# Mutating a minibinder against RuvC

The target was the crossover junction endodeoxyribonuclease RuvC from the Patescibacteria group.

Target sequence: MNKVRILGIDPGFDRLGICILDKDGSKETFIHSECITTSKKETFEIRLAEIGEQLTKILKKYKPDELAIETIFFTTNQKTIITVAESRGICIYLSHIHDVKIYEYSPPQIKLAIAGHGRATKEDIAHMTSKILSGQIKKGILDDEMDAIAIALTHSAHRRLRNIQ

Starting binder: STEERLAAILRRAAVLVEKAQKADNAEAFKPEFRELGKELLKLAEESPDSGDAILESARNAITEEDVDDPKFMLGYFNRYVLLSQ

All structures and binding outcomes here were computationally predicted, not measured.

## 1. Arg79 to Leu and Tyr80 to His

Binder Arg79 formed a salt bridge with target Glu28, packed against Ile132 and Leu153, and hydrogen-bonded to the Leu153 backbone; binder Tyr80 grazed Ile132. Following these mutations, predicted binding was stronger, and the mutant became the running best. Leu79 packed against target Ile114 and Ile132, and His80 against Ile132. This greasy patch may have preferred an uncharged side chain, though neither mutation was tested alone.

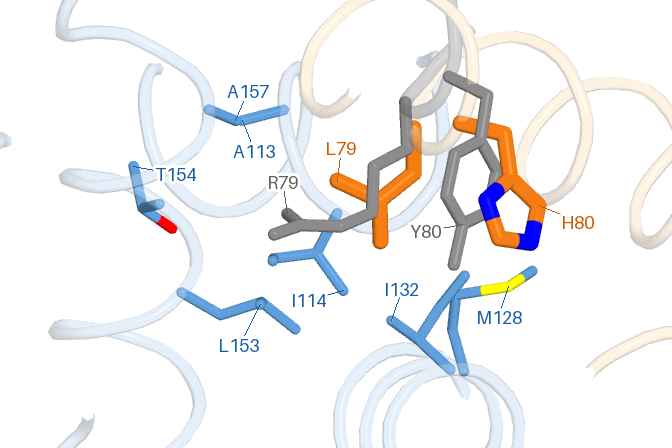
Arg79 to Leu and Tyr80 to His near target Ile114, Ile132 and Leu153, with old side chains gray, new ones orange and target residues blue. Dashes in these pictures mark polar contacts in a single prediction; the description keeps to bonds found in a majority of the models.

## 2. Gly75 to Asn

Binder Gly75 lightly touched target Ile114, Ala115, Gly116 and Met128. Given Asn here, the binder was expected to bind far worse. Asn75 hydrogen-bonded to the target's Ala115 backbone, but binder Gln21, Asp24 and Asn78 lost polar contacts. A side chain probably crowded this close approach.

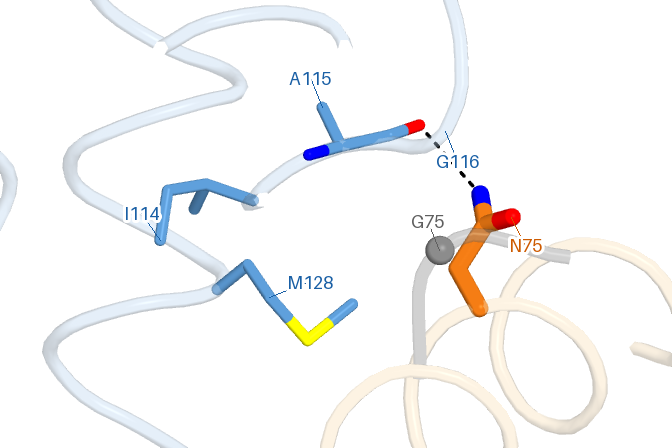
Gly75 to Asn beside target Ile114, Ala115, Gly116 and Met128.

## 3. Asp24 to Gln

Binder Asp24, in a loop, formed a salt bridge with target Arg119. Relative to the running best, the mutation left the predicted association about the same and was not kept. Gln24 found no steady partner, suggesting that the bridge contributed little.

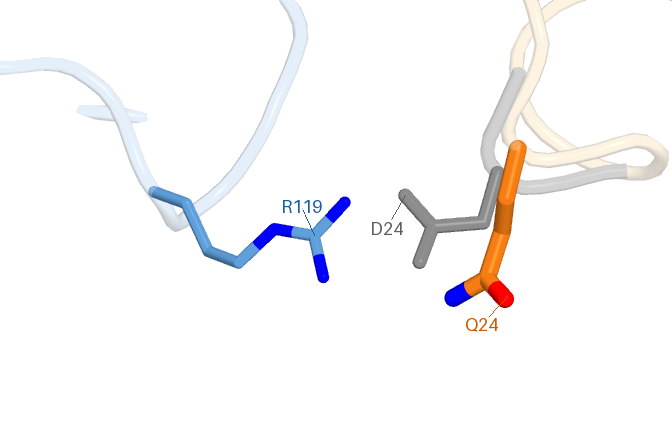
Asp24 to Gln near target Arg119.

## 4. Gly75 to Ile and Ser84 to Val

Binder Gly75 lay near target residues 114–116, and binder Ser84 brushed target Ser26. The model estimated that these mutations greatly diminished binding. It could not place the mutant reliably, leaving new contacts unknown. Crowding at 75 would fit the Asn result, but Val84 may have contributed.

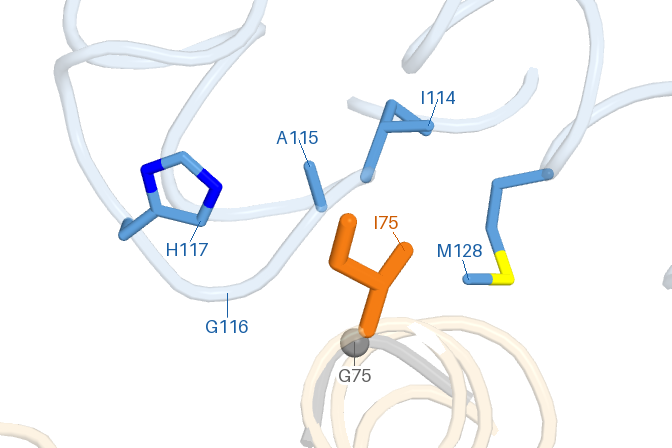
Gly75 to Ile, laid onto the earlier design's pose, near target Ala115, Gly116 and Met128.

## 5. Ser57 to Asn

Binder Ser57, on helix 3, only just reached target Lys131 and Ile132. Introduced into the running best, Asn produced a predicted gain in binding and was carried forward. It hydrogen-bonded to the backbones of those residues, apparently spanning a gap too wide for serine.

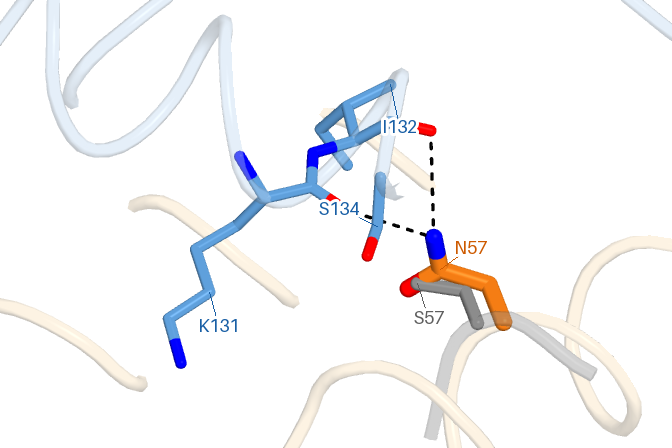
Ser57 to Asn beside target Lys131 and Ile132.

## 6. Asn57 to Gln

Binder Asn57 bonded to the target backbone at Lys131 and Ile132. The Gln mutant was predicted to bind less tightly than the running best, which stood. Gln57 kept the Lys131 bond but merely packed against Ile132, so its extra methylene probably misaligned the amide.

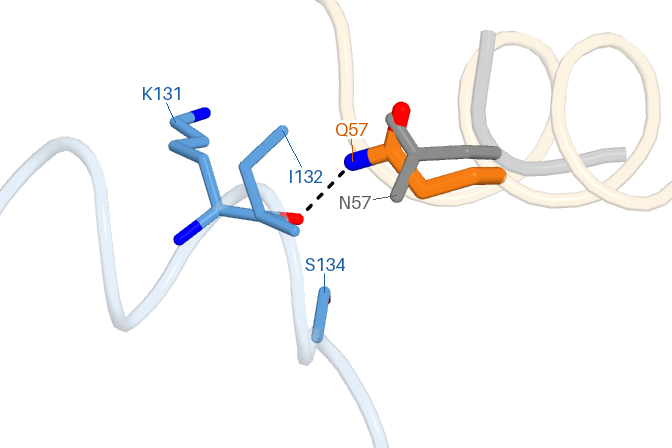
Asn57 to Gln beside target Lys131 and Ile132.

## 7. Asp66 to Ala and Leu83 to Thr

Binder Asp66 formed a salt bridge with target Lys131. Binder Leu83 packed against target Glu28, Leu153, Ser156 and Ala157, and its backbone bonded to Lys23. Following these mutations, predicted binding was much weaker. Ala66 had no lasting contact, Thr83 retained only Ala157, and binder Ala61 lost its backbone bond to Lys131. Lost charge pairing, lost packing or both could have been responsible.

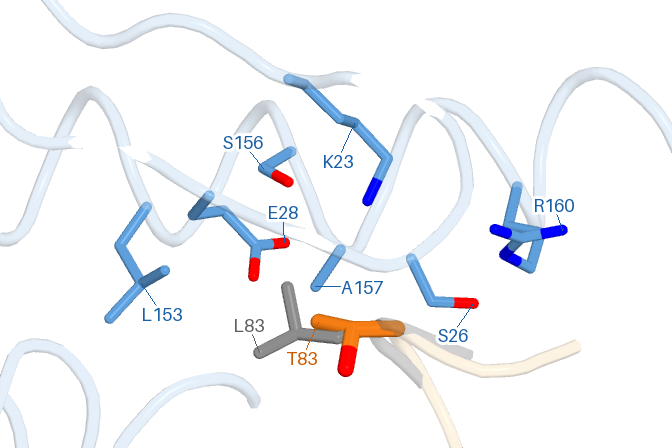
Leu83 to Thr near target Glu28, Leu153, Ser156 and Ala157.

## 8. Asp52 to Asn and Leu79 to His

Binder Asp52 had no steady target contact, while Leu79 sat against target Ile114, Ile132 and Leu153. With these mutations, the binder was expected to bind much as before, and neither was kept. Asn52 remained unengaged. His79 hydrogen-bonded to target Glu28 but lost Ile114, perhaps an even trade of packing for polar contact.

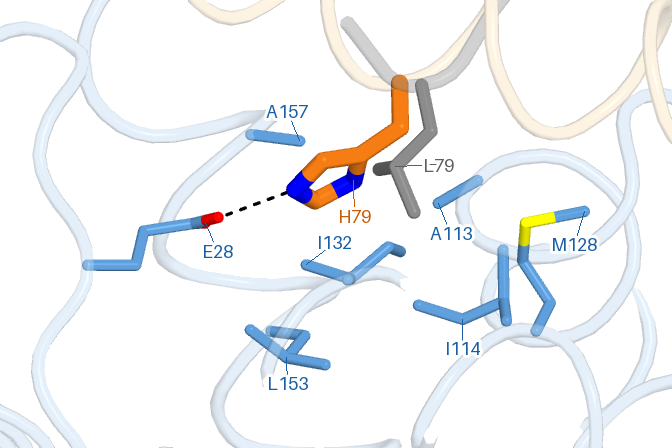
Leu79 to His among target Glu28, Ile114, Ile132 and Leu153.

## 9. Leu82 to Pro and Leu83 to Val

Binder Leu82 packed against target Ala113, Ala157 and Leu161, and binder Leu83 against Glu28, Leu153, Ser156 and Ala157. Relative to the running best, the pair weakened the predicted association. Pro82 lost contact, Val83 shifted to target Arg160 and Leu161, and binder Gln85 lost its backbone bond to Arg160. Proline may have distorted the end of helix 5, though the smaller valine could also have mattered.

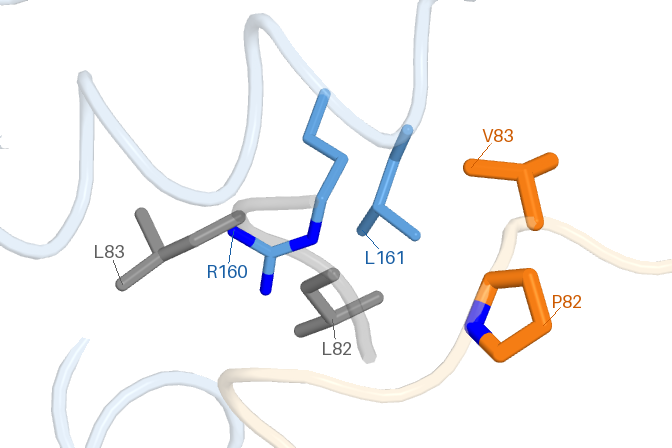
Leu82 to Pro and Leu83 to Val near target Arg160 and Leu161, with the old binder laid onto the new pose.

## 10. Asp24 to Glu and Tyr76 to Gln

Binder Asp24 paired with target Arg119, and binder Tyr76 rested on target Met128 and Ile132. The model estimated a large drop in binding, and it gave no trustworthy arrangement of the complex. Since position 24 had tolerated Gln, losing the Tyr76 ring from a hydrophobic surface was the likelier cause, though it was not isolated.

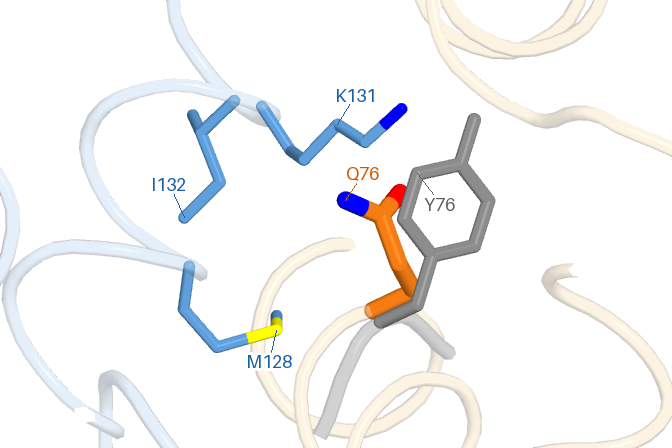
Tyr76 to Gln near target Met128, Lys131 and Ile132.

## 11. Lys71 to Ala and Leu82 to Asn

Binder Lys71 skimmed target Ala115, while binder Leu82 contacted Ala113, Ala157 and Leu161. Introduced into the running best, the mutations produced essentially no net change in predicted binding and were dropped. Ala71 still skimmed Ala115, and Asn82 kept only Ala157. Neither original side chain seemed essential.

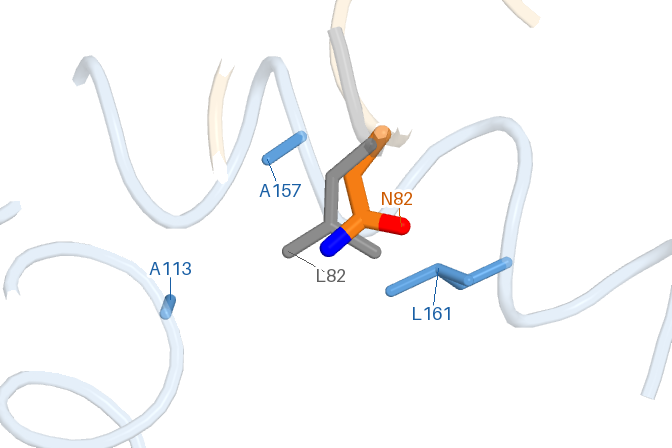
Leu82 to Asn near target Ala113, Ala157 and Leu161.

## 12. Asn57 to Lys

Binder Asn57 hydrogen-bonded to the backbone of target Lys131 and Ile132. The Lys mutant was predicted to bind far less tightly than the running best. Lys57 formed a salt bridge with target Glu28 and packed against Ile132, but the backbone bonds vanished, and binder Leu83 lost target Lys23 and Leu153. The new charge pair apparently could not replace a well-fitted amide.

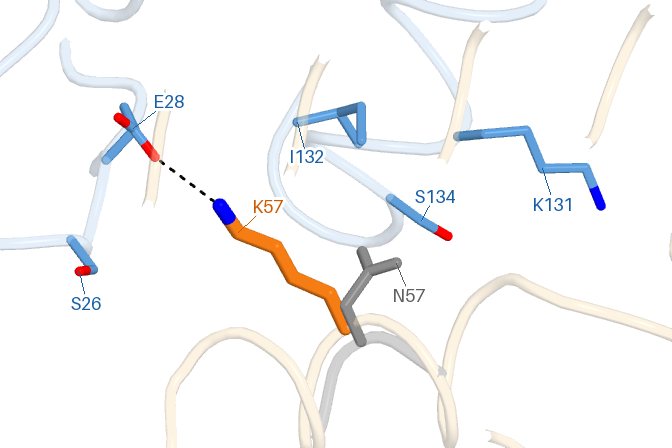
Asn57 to Lys near target Glu28, Lys131 and Ile132.

## 13. Leu79 to Tyr

Binder Leu79 packed against target Ile114, Ile132 and Leu153. Following this mutation, predicted binding was stronger, and the mutant became the running best. Tyr79 kept that packing, added target Glu28 and Ala157, and hydrogen-bonded to Glu28 and the Leu153 backbone. It likely combined leucine's hydrophobic fit with arginine's polar reach. Elsewhere, binder Lys71 gained a salt bridge with target Asp124, while binder Tyr76 and His80 eased off Ile132.

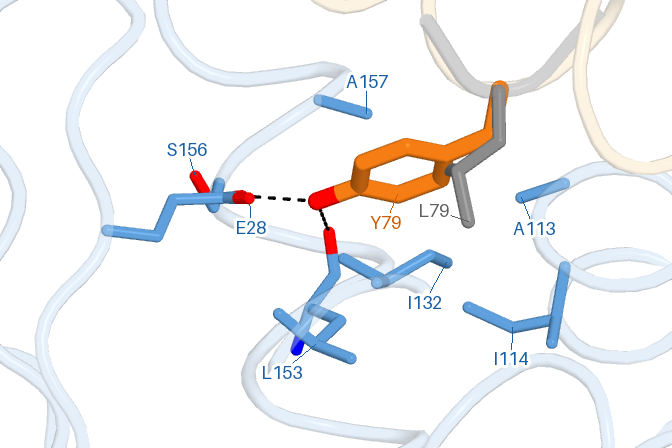
Leu79 to Tyr among target Glu28, Ile114, Ile132, Leu153 and Ala157.

## 14. Phe72 to Leu and Asn78 to Met

Binder Phe72 lay across target His127, Met128 and Lys131. Binder Asn78 bonded to the backbone of target Leu112 and Ala113 and packed against Gly116. Given these mutations, the binder was expected to bind worse. Leu72 reached only Met128, and Met78 touched Leu112 and Gly116 without hydrogen bonding. Either loss could explain the decline.

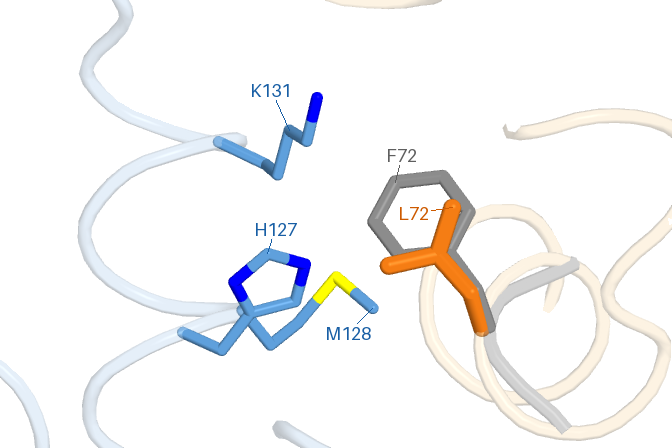
Phe72 to Leu near target His127, Met128 and Lys131.

## 15. His80 to Gln

Binder His80 by now only grazed target Ile132. Relative to the running best, Gln did not appreciably alter the predicted association, and His stayed. Gln80 made no steady contact, and binder Lys71 and Leu74 lost target Asp124 and Gly116, respectively. These contacts all appeared peripheral.

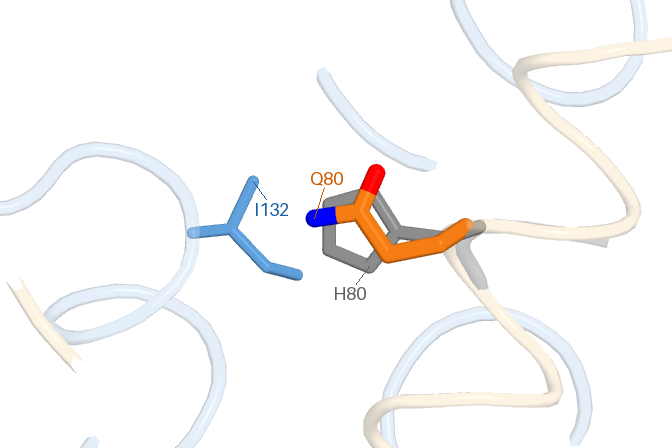
His80 to Gln near target Ile132.

## 16. Phe72 to Ile and Tyr79 to Arg

Binder Phe72 covered target His127, Met128 and Lys131, while binder Tyr79 filled the site between Glu28, Ile114, Ile132, Leu153 and Ala157. The model estimated that the pair sharply diminished binding. Ile72 kept only His127. Arg79 formed a salt bridge with Glu28 but lost Ile114 and Ala157, and binder Asn57, Tyr76 and Asn78 also lost contacts. Removing both rings probably loosened the interface broadly.

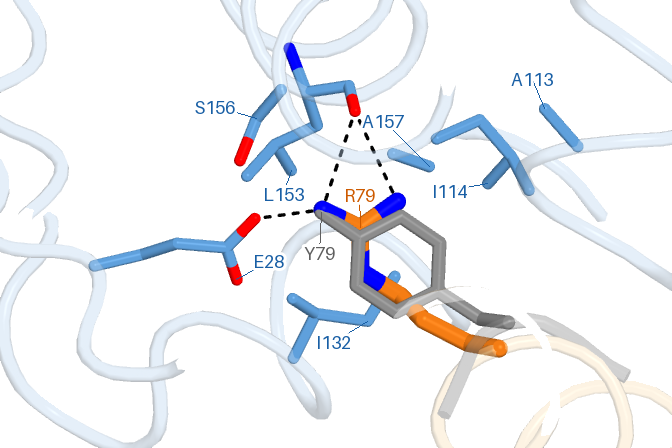
Tyr79 to Arg among target Glu28, Ile114, Ile132, Leu153 and Ala157.

## 17. Gln21 to Tyr and Leu82 to Phe

Binder Gln21 hydrogen-bonded to the target's Gly116 backbone, and binder Leu82 packed against Ala113 and Ala157. Introduced into the running best, the mutations produced a predicted loss in binding. Tyr21 traded its bond for packing on target Leu112, and Phe82 additionally reached Leu112, His158 and Leu161. Binder Leu74 and Leu83 lost contacts, however, so the bulkier rings may have displaced helix 5.

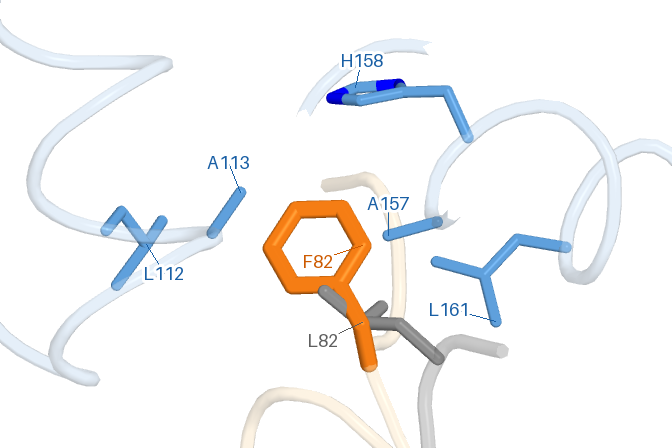
Leu82 to Phe near target Leu112, Ala113, Ala157, His158 and Leu161.

## 18. Ala61 to Gln and Phe72 to Val

Binder Ala61 packed against target Lys131 and Ser134, its backbone bonding to Lys131; binder Phe72 spanned His127, Met128 and Lys131. This mutant was predicted to bind less tightly than the running best. Gln61 kept the bond but stopped packing on Lys131, and Val72 lost His127. Every mutant lacking Phe72 had fared worse, suggesting that the ring mattered, although each carried another mutation.

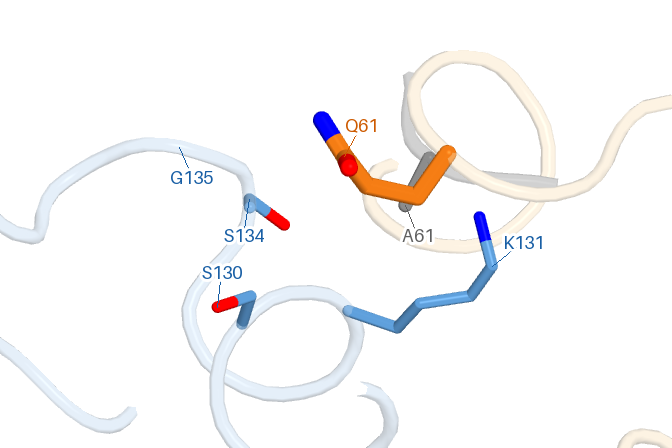
Ala61 to Gln near target Lys131 and Ser134.

## What the predictions favored

The best design was mutant 13, carrying Asn57, Tyr79 and His80. It was predicted to bind far better than the start, with a confidently modelled interface.

Final binder: STEERLAAILRRAAVLVEKAQKADNAEAFKPEFRELGKELLKLAEESPDSGDAILENARNAITEEDVDDPKFMLGYFNYHVLLSQ

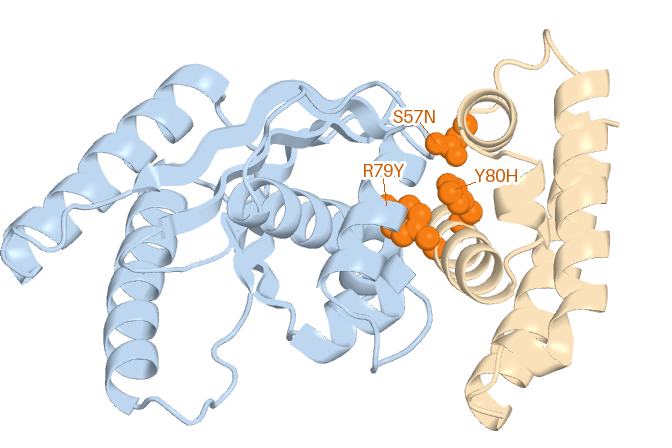
The final complex, with the target pale blue, the binder pale orange and side chains differing from the start as orange spheres.

The predictions most clearly favored Tyr at binder position 79, covering the target's Ile114, Ile132 and Leu153 while bonding to Glu28, and the short amide of Asn at 57, matching the backbone at target Lys131 and Ile132. They also favored Gly at 75, where the target came close.

Paired mutations gave weaker support for aromatic rings at binder positions 72 and 76 over target Met128, Asp66 opposite target Lys131, backbone-binding amides at 21 and 78, and Leu at 83. Binder positions 24, 71 and 80 appeared tolerant, and 82 accepted Asn.

The changes to avoid were added bulk at binder position 75, longer side chains at 57 and, less certainly, Pro or Phe at 82. Salt bridges to target Glu28 were not favored when they came at the cost of hydrophobic packing or backbone hydrogen bonds.